The target was an XRE family transcriptional regulator from Bacillota, possibly a single domain of it. Its site offered nonpolar helical surface, acidic patches and adjoining loops to a 76-residue minibinder. All structures and binding verdicts here came from computation, not experiment.

Target sequence: MIDDSSMKFCNLLAQMIKEAGLSNVKFYTALGIKKPYFYDILSGKVNPPPSERQFAMLRLLKPKPEQIELFFDLAAQERNEVPADIAQTLKNKDLCRELRNDIDYEKLLKNGEYKNE

Starting binder: SPVLTPRQYSAALMLALAKRTGDERLAARARRWARQFMANPGMKMAEPEPGMSPEERRYDERYPGLTAADDDDDDD

Co-folded model of the target and the binder:
């Protein structure tokens, strides 16, 4: 069970590589990134990679659905960005145009979030 | 309509999507992100980056002859 109360992206990534049965060398070789960059990601010396690399990692790791959400959330938190999977969904302009008619601005602003979903 | 930052707007769209689809996991996730974005209203909208990031590019420039295959044990 993953304890995510203080989890960092690099720690989750290391765990996911091990759970996928991959060596580090096989993983970064298949991903197509250079060894120094990979180990700086894995040590936390540099931020999680941007969205395209995040999706590529998941194609190799094939983790459980709940780990996928955590993967994107930790990367987004540390990069100070909207999660990559959500940003991908929100690229659909027609969908976003439809969705904004459903926004409850009063509930969002009064409570900072939806309380009674 | 009140003024929302881009990230607050993204969270609001996520909540609307979750409501439309009945996806309770998405709703719970969107509420967590909405709380974070309300606490930090000055944050910029993040957009997906195509291709190699500036950070990865610095490694390519620093190690121009290396590929992932070249980092394996030397067979020569």

Each round tested replacements in the binder against the incumbent, the best design so far.

Round 1 tried G51→E/E55→T/D60→E. Binder G51 grazed target E52, E55 in helix 3 packed against target V46, and D60 paired with target K34. The variant was predicted to bind about equally, and the start stayed. Binder T55 only brushed target Y37, but E60 kept the salt bridge, suggesting that either acid could reach the lysine.

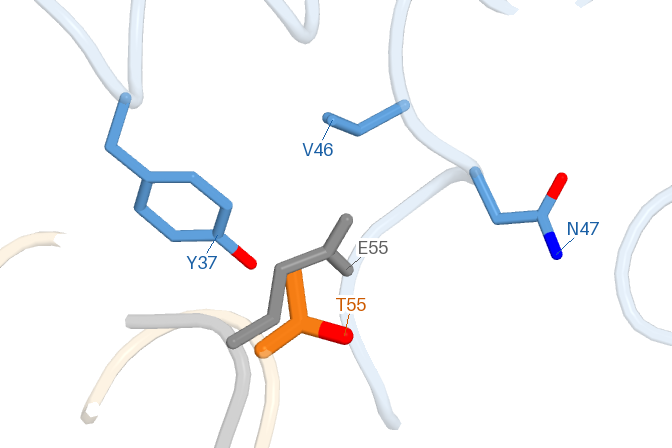
E55→T near target Y37, V46 and N47, with the old side chain gray, the new one orange and target residues blue. Here and below, any dashes link polar atoms that lie close in one sampled model; the text counts only contacts that most of the models share.

Round 2 tried S1→T/A46→S/E56→K. Binder loop residues S1 and A46 touched target Y105 and E81 respectively, while E56 lay against target Y37 and paired with R53. The variant bound worse in the prediction and was dropped. All three positions lost steady contact and the binder shifted. Placing a lysine opposite an arginine may have contributed.

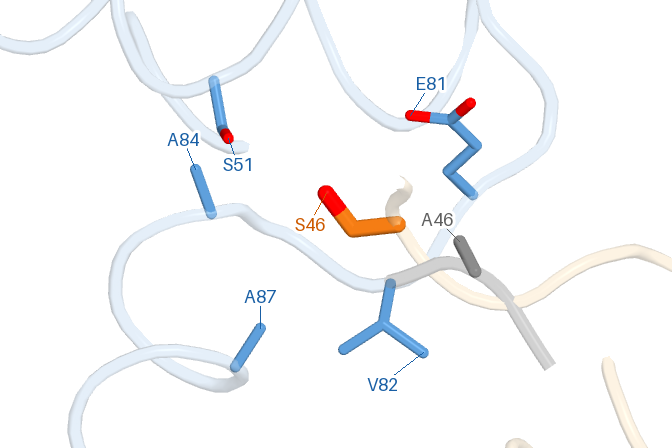
A46→S with target E81, V82 and A84.

Round 3 tried L15→M/D60→E/D71→R. Binder L15 grazed target Y114, D60 paired with target K34, and D71 hydrogen-bonded to the target's K35 backbone. Predicted binding strength seemed level, so the incumbent stayed. Binder M15 reached target K107 and L108, E60 kept its bridge, and R71 lost contact; gains and losses may have cancelled.

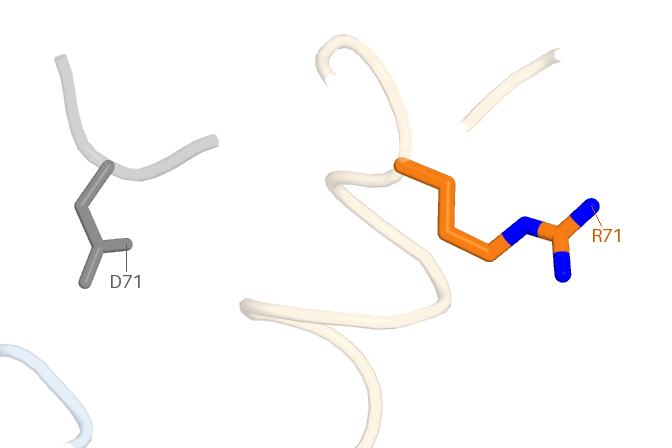
D71→R, with the old binder overlaid on the new pose and no target residue close enough to draw.

Round 4 tried P2→Y/A46→M. Binder P2 rested on target Y105 and L109, and A46 on target E81. The result was a looser predicted binder and was set aside. Binder Y2 kept only target L109, M46 found no steady partner, and the pose moved. Either larger side chain may have fitted poorly.

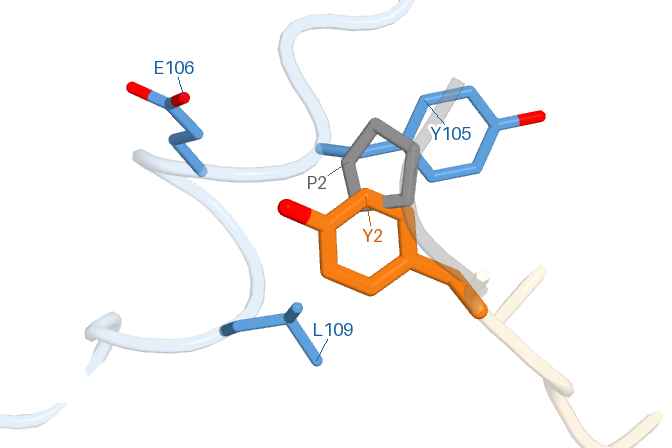
P2→Y beside target Y105, E106 and L109.

Round 5 tried M45→L/D60→E, where binder M45 touched target V82 and D60 paired with target K34. Computed binding decreased, and the incumbent remained. Binder L45 lost contact, while E60 touched the lysine without a salt bridge. Since D60→E had appeared in two neutral variants, the shorter, branched leucine was the likelier cause.

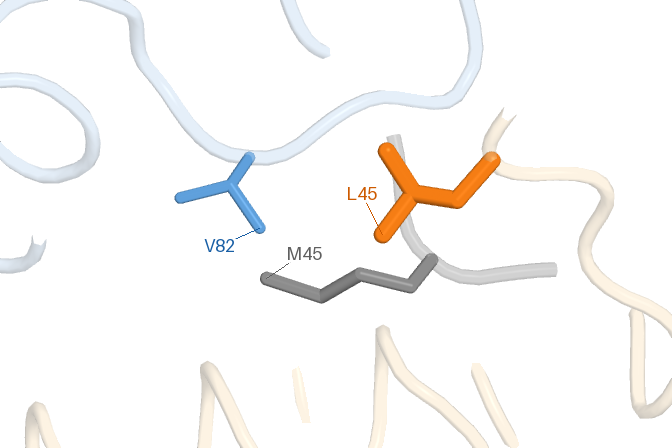
M45→L near target V82.

Round 6 tried M14→Y/E56→Y/Y63→V. Binder M14 in helix 1 touched target I86, E56 engaged target Y37 and R53, and Y63 met target K34 and P36. The replacements shifted predicted binding unfavorably and were discarded. Binder Y14 spread across target V82, I86 and L90, but Y56 and V63 lost contact as the pose changed, plausibly outweighing that gain.

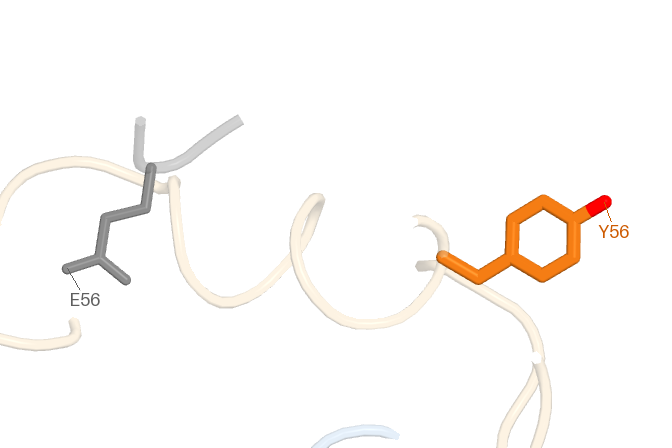
E56→Y, with the old binder overlaid on the new pose and no target residue within drawing range.

Round 7 tried G51→L/S53→D in the loop before helix 3. Binder G51 grazed target E52, and S53 sat against target P50. The variant was predicted to bind better and became the incumbent. Binder D53 kept the proline contact and added a salt bridge to target R79, a plausible source of the gain. Binder L51 had no steady partner, though an indirect effect remained possible.

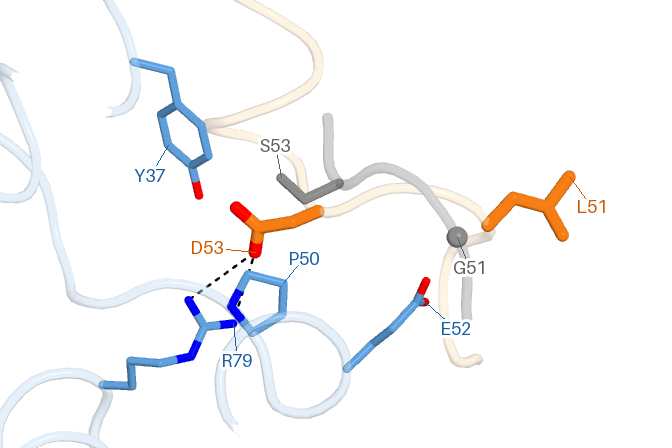
S53→D and G51→L among target Y37, P50, E52 and R79.

Round 8 tried E56→L/A68→V/D72→N. Binder E56 engaged target Y37 and R53, A68 skimmed target T29, G32 and I33, and D72 had no steady partner. The variant bound far worse in the model and was rejected. None of the new residues held contact, the binder moved, and its D53 lost target R79. All three variants lacking E56 had declined, suggesting that this acid helped hold the pose, although it was never changed alone.

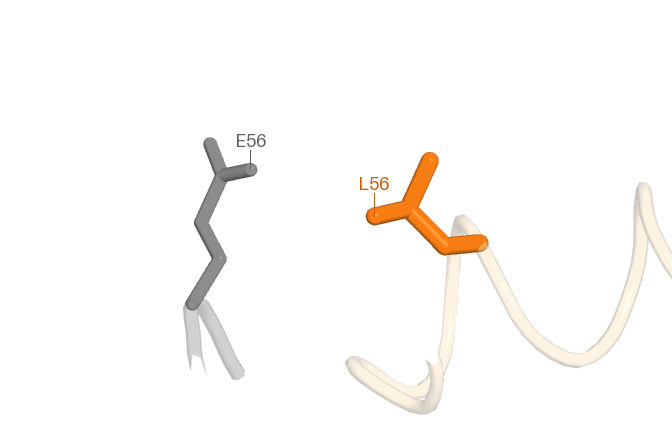
E56→L, with the old binder overlaid on the new pose and no target residue near enough to show.

Round 9 tried R7→H/R20→K/R29→H. Binder R7 hydrogen-bonded to target N80, R20 paired with target E98 and D102, and R29 in helix 2 with target D73 and D85. Predicted binding strength fell far below the incumbent's, and the arginines stayed. No reliable pose emerged. Histidine is shorter and mostly neutral, and lysine offers fewer hydrogen bonds, so the polar network may have failed.

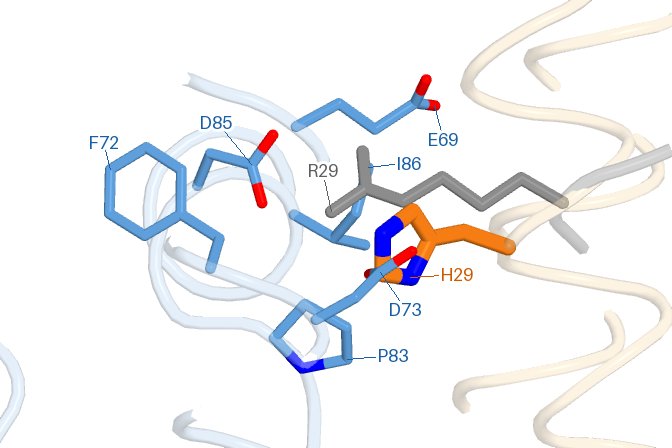
R29→H, with the variant overlaid on the earlier pose near target E69, D73, D85 and I86.

Round 10 tried L13→W/A16→R in helix 1. Binder L13 nestled among target L90, C96, L99, R100 and I103, while A16 faced target L99 and D102. This gave a much looser predicted binder, which was dropped. The complex could not be modelled with confidence, perhaps because the closely packed face had no room for such bulk.

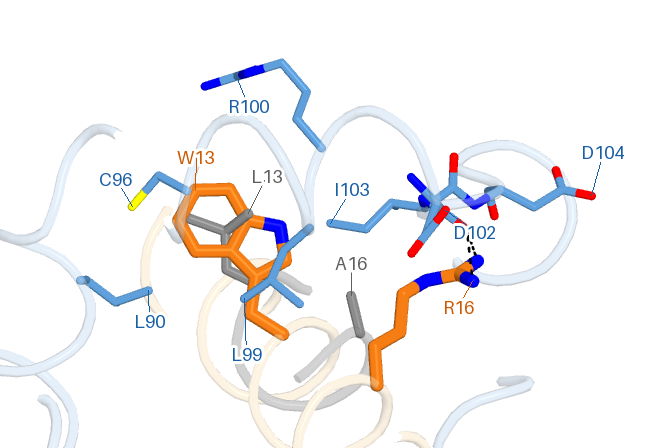
L13→W and A16→R with target L90, C96, L99, D102 and I103.

Round 11 tried P2→L/Y59→L. Binder P2 touched target L109, and Y59 in helix 3 lay across target P36, Y37, D40 and V46, hydrogen-bonding to D40. Computed binding decreased sharply, leaving the incumbent in place. Binder L2 kept its contact, but L59 retained only target Y37, and binder D60 lost its salt bridge. Removing tyrosine's broad ring and hydroxyl was the likelier cause.

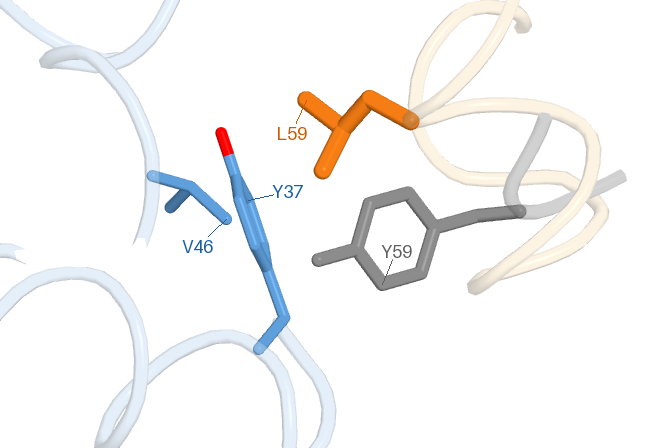
Y59→L near target Y37 and V46, with the old binder overlaid on the new pose.

Round 12 tried F37→Q/D53→E. Binder F37 in helix 2 covered target V82, and D53 met target P50 and R79. The pair shifted predicted binding very unfavorably and was not kept. Binder Q37 hydrogen-bonded to target N80, E53 lost contact, and the pose moved. The new hydrogen bond apparently could not make up for the lost packing and salt bridge.

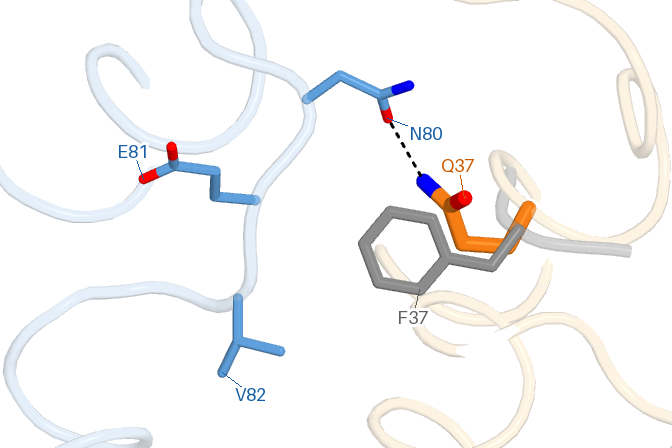
F37→Q beside target N80, E81 and V82.

Round 13 tried A30→L/E49→P/D71→A, at three binder positions then without steady target contact. The variant was predicted to bind better and took over as the incumbent. Binder L30 in helix 2 reached target I86, as did W33, while P49 met target P50 and A71 met target Y28. Added nonpolar packing probably helped, though no replacement could be singled out.

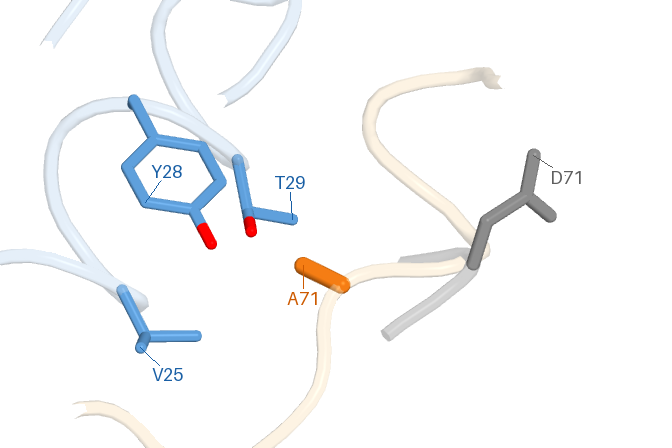
D71→A near target V25, Y28 and T29.

Round 14 tried Y9→E/E55→T/D73→G. Binder Y9 in helix 1 packed against target R100 and I103, E55 grazed target V46 and N47, and the binder's own D73 grazed target V25. The variant bound better in the prediction and became the incumbent. Binder E9 formed a salt bridge with target R100, while T55 and G73 had no steady partners. The pose shifted: binder M45 gained target L90, P48 gained target A87 and Q88, and D53 lost its contacts. The new bridge, the repacked loop or both could explain the gain.

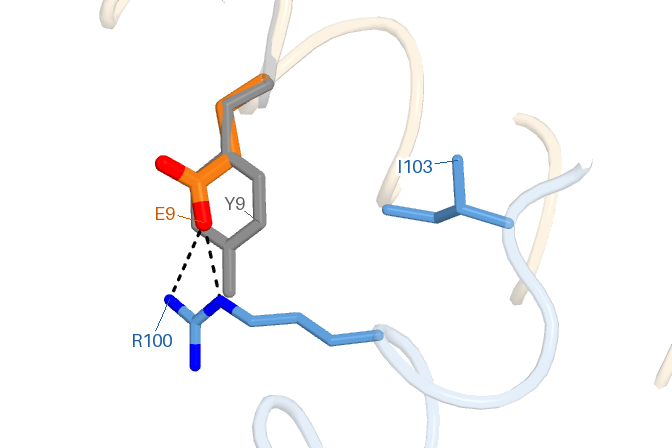
Y9→E beside target R100 and I103.

Round 15 tried R25→E/Y63→R/D75→E. Binder R25 paired with target E69, Y63 grazed target R53, and D75 had no steady partner. Predicted binding strength seemed level, and the incumbent stayed. The pose shifted, with binder E25 near the like-charged target E69, R63 brushing target R59, and E75 still free. The contacts did not explain why the charge reversal was tolerated.

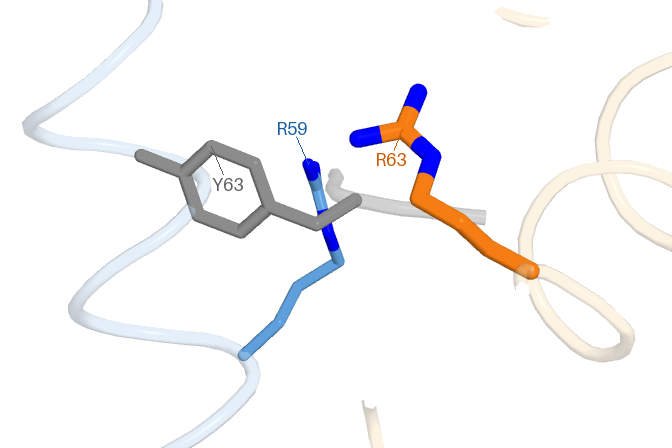
Y63→R near target R59, with the old binder overlaid on the new pose.

Round 16 tried K44→R/D76→R. Binder K44 formed backbone hydrogen bonds with the target backbone at N80 and V82, and D76 had no steady partner. The resulting binder was predicted to be as tight as the incumbent and was not adopted. Despite a pose shift, binder R44 kept those bonds, presumably because they did not depend on its side chain, and R76 stayed free.

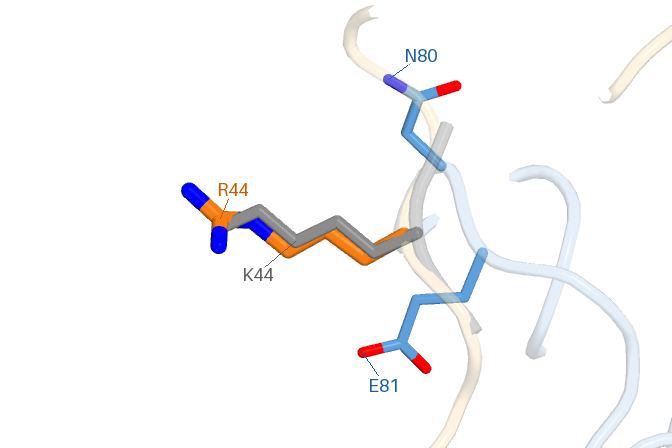
K44→R beside target N80 and E81.

The overall best was the round 14 design, carrying Y9→E/A30→L/E49→P/G51→L/S53→D/E55→T/D71→A/D73→G. It was predicted to bind far better than the start, with a confidently modelled interface.

Final binder: SPVLTPRQESAALMLALAKRTGDERLAARLRRWARQFMANPGMKMAEPPPLMDPTERRYDERYPGLTAADADGDDD

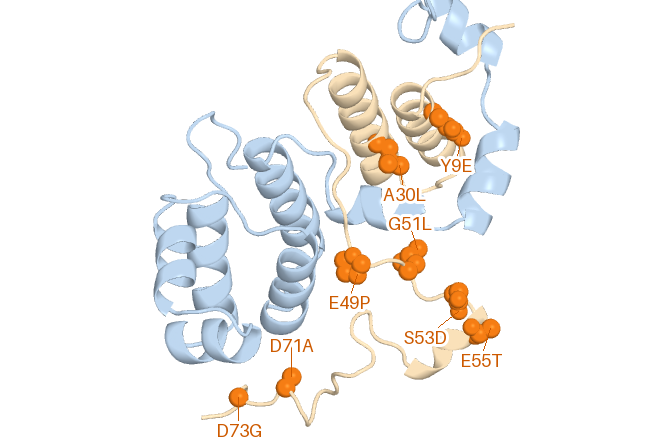
The whole final complex, with the target pale blue, the binder pale orange and side chains that differ from the start as orange spheres.

The predictions favored a nonpolar core edged by matched charges, though every replacement was tested alongside others. Helix 1 suited compact L13 and A16 against target L99, with R20 pairing with target E98 and D102, and E9 with target R100. Helix 2 suited R29 between target D73 and D85, L30 and W33 against target I86, and aromatic F37 over target V82. The following loop suited backbone pairing at binder position 44, flexible M45 against target V82, A87 and L90, and small A46 against target E81 and A84.

Binder D53, E56 and Y59 appeared useful in the earlier pose but had no steady contacts in the final one. The predictions argued against added bulk at binder positions 13 and 16, stripping the arginines at 7, 20 and 29 together, and trading nonpolar cover of target V82 for a polar side chain.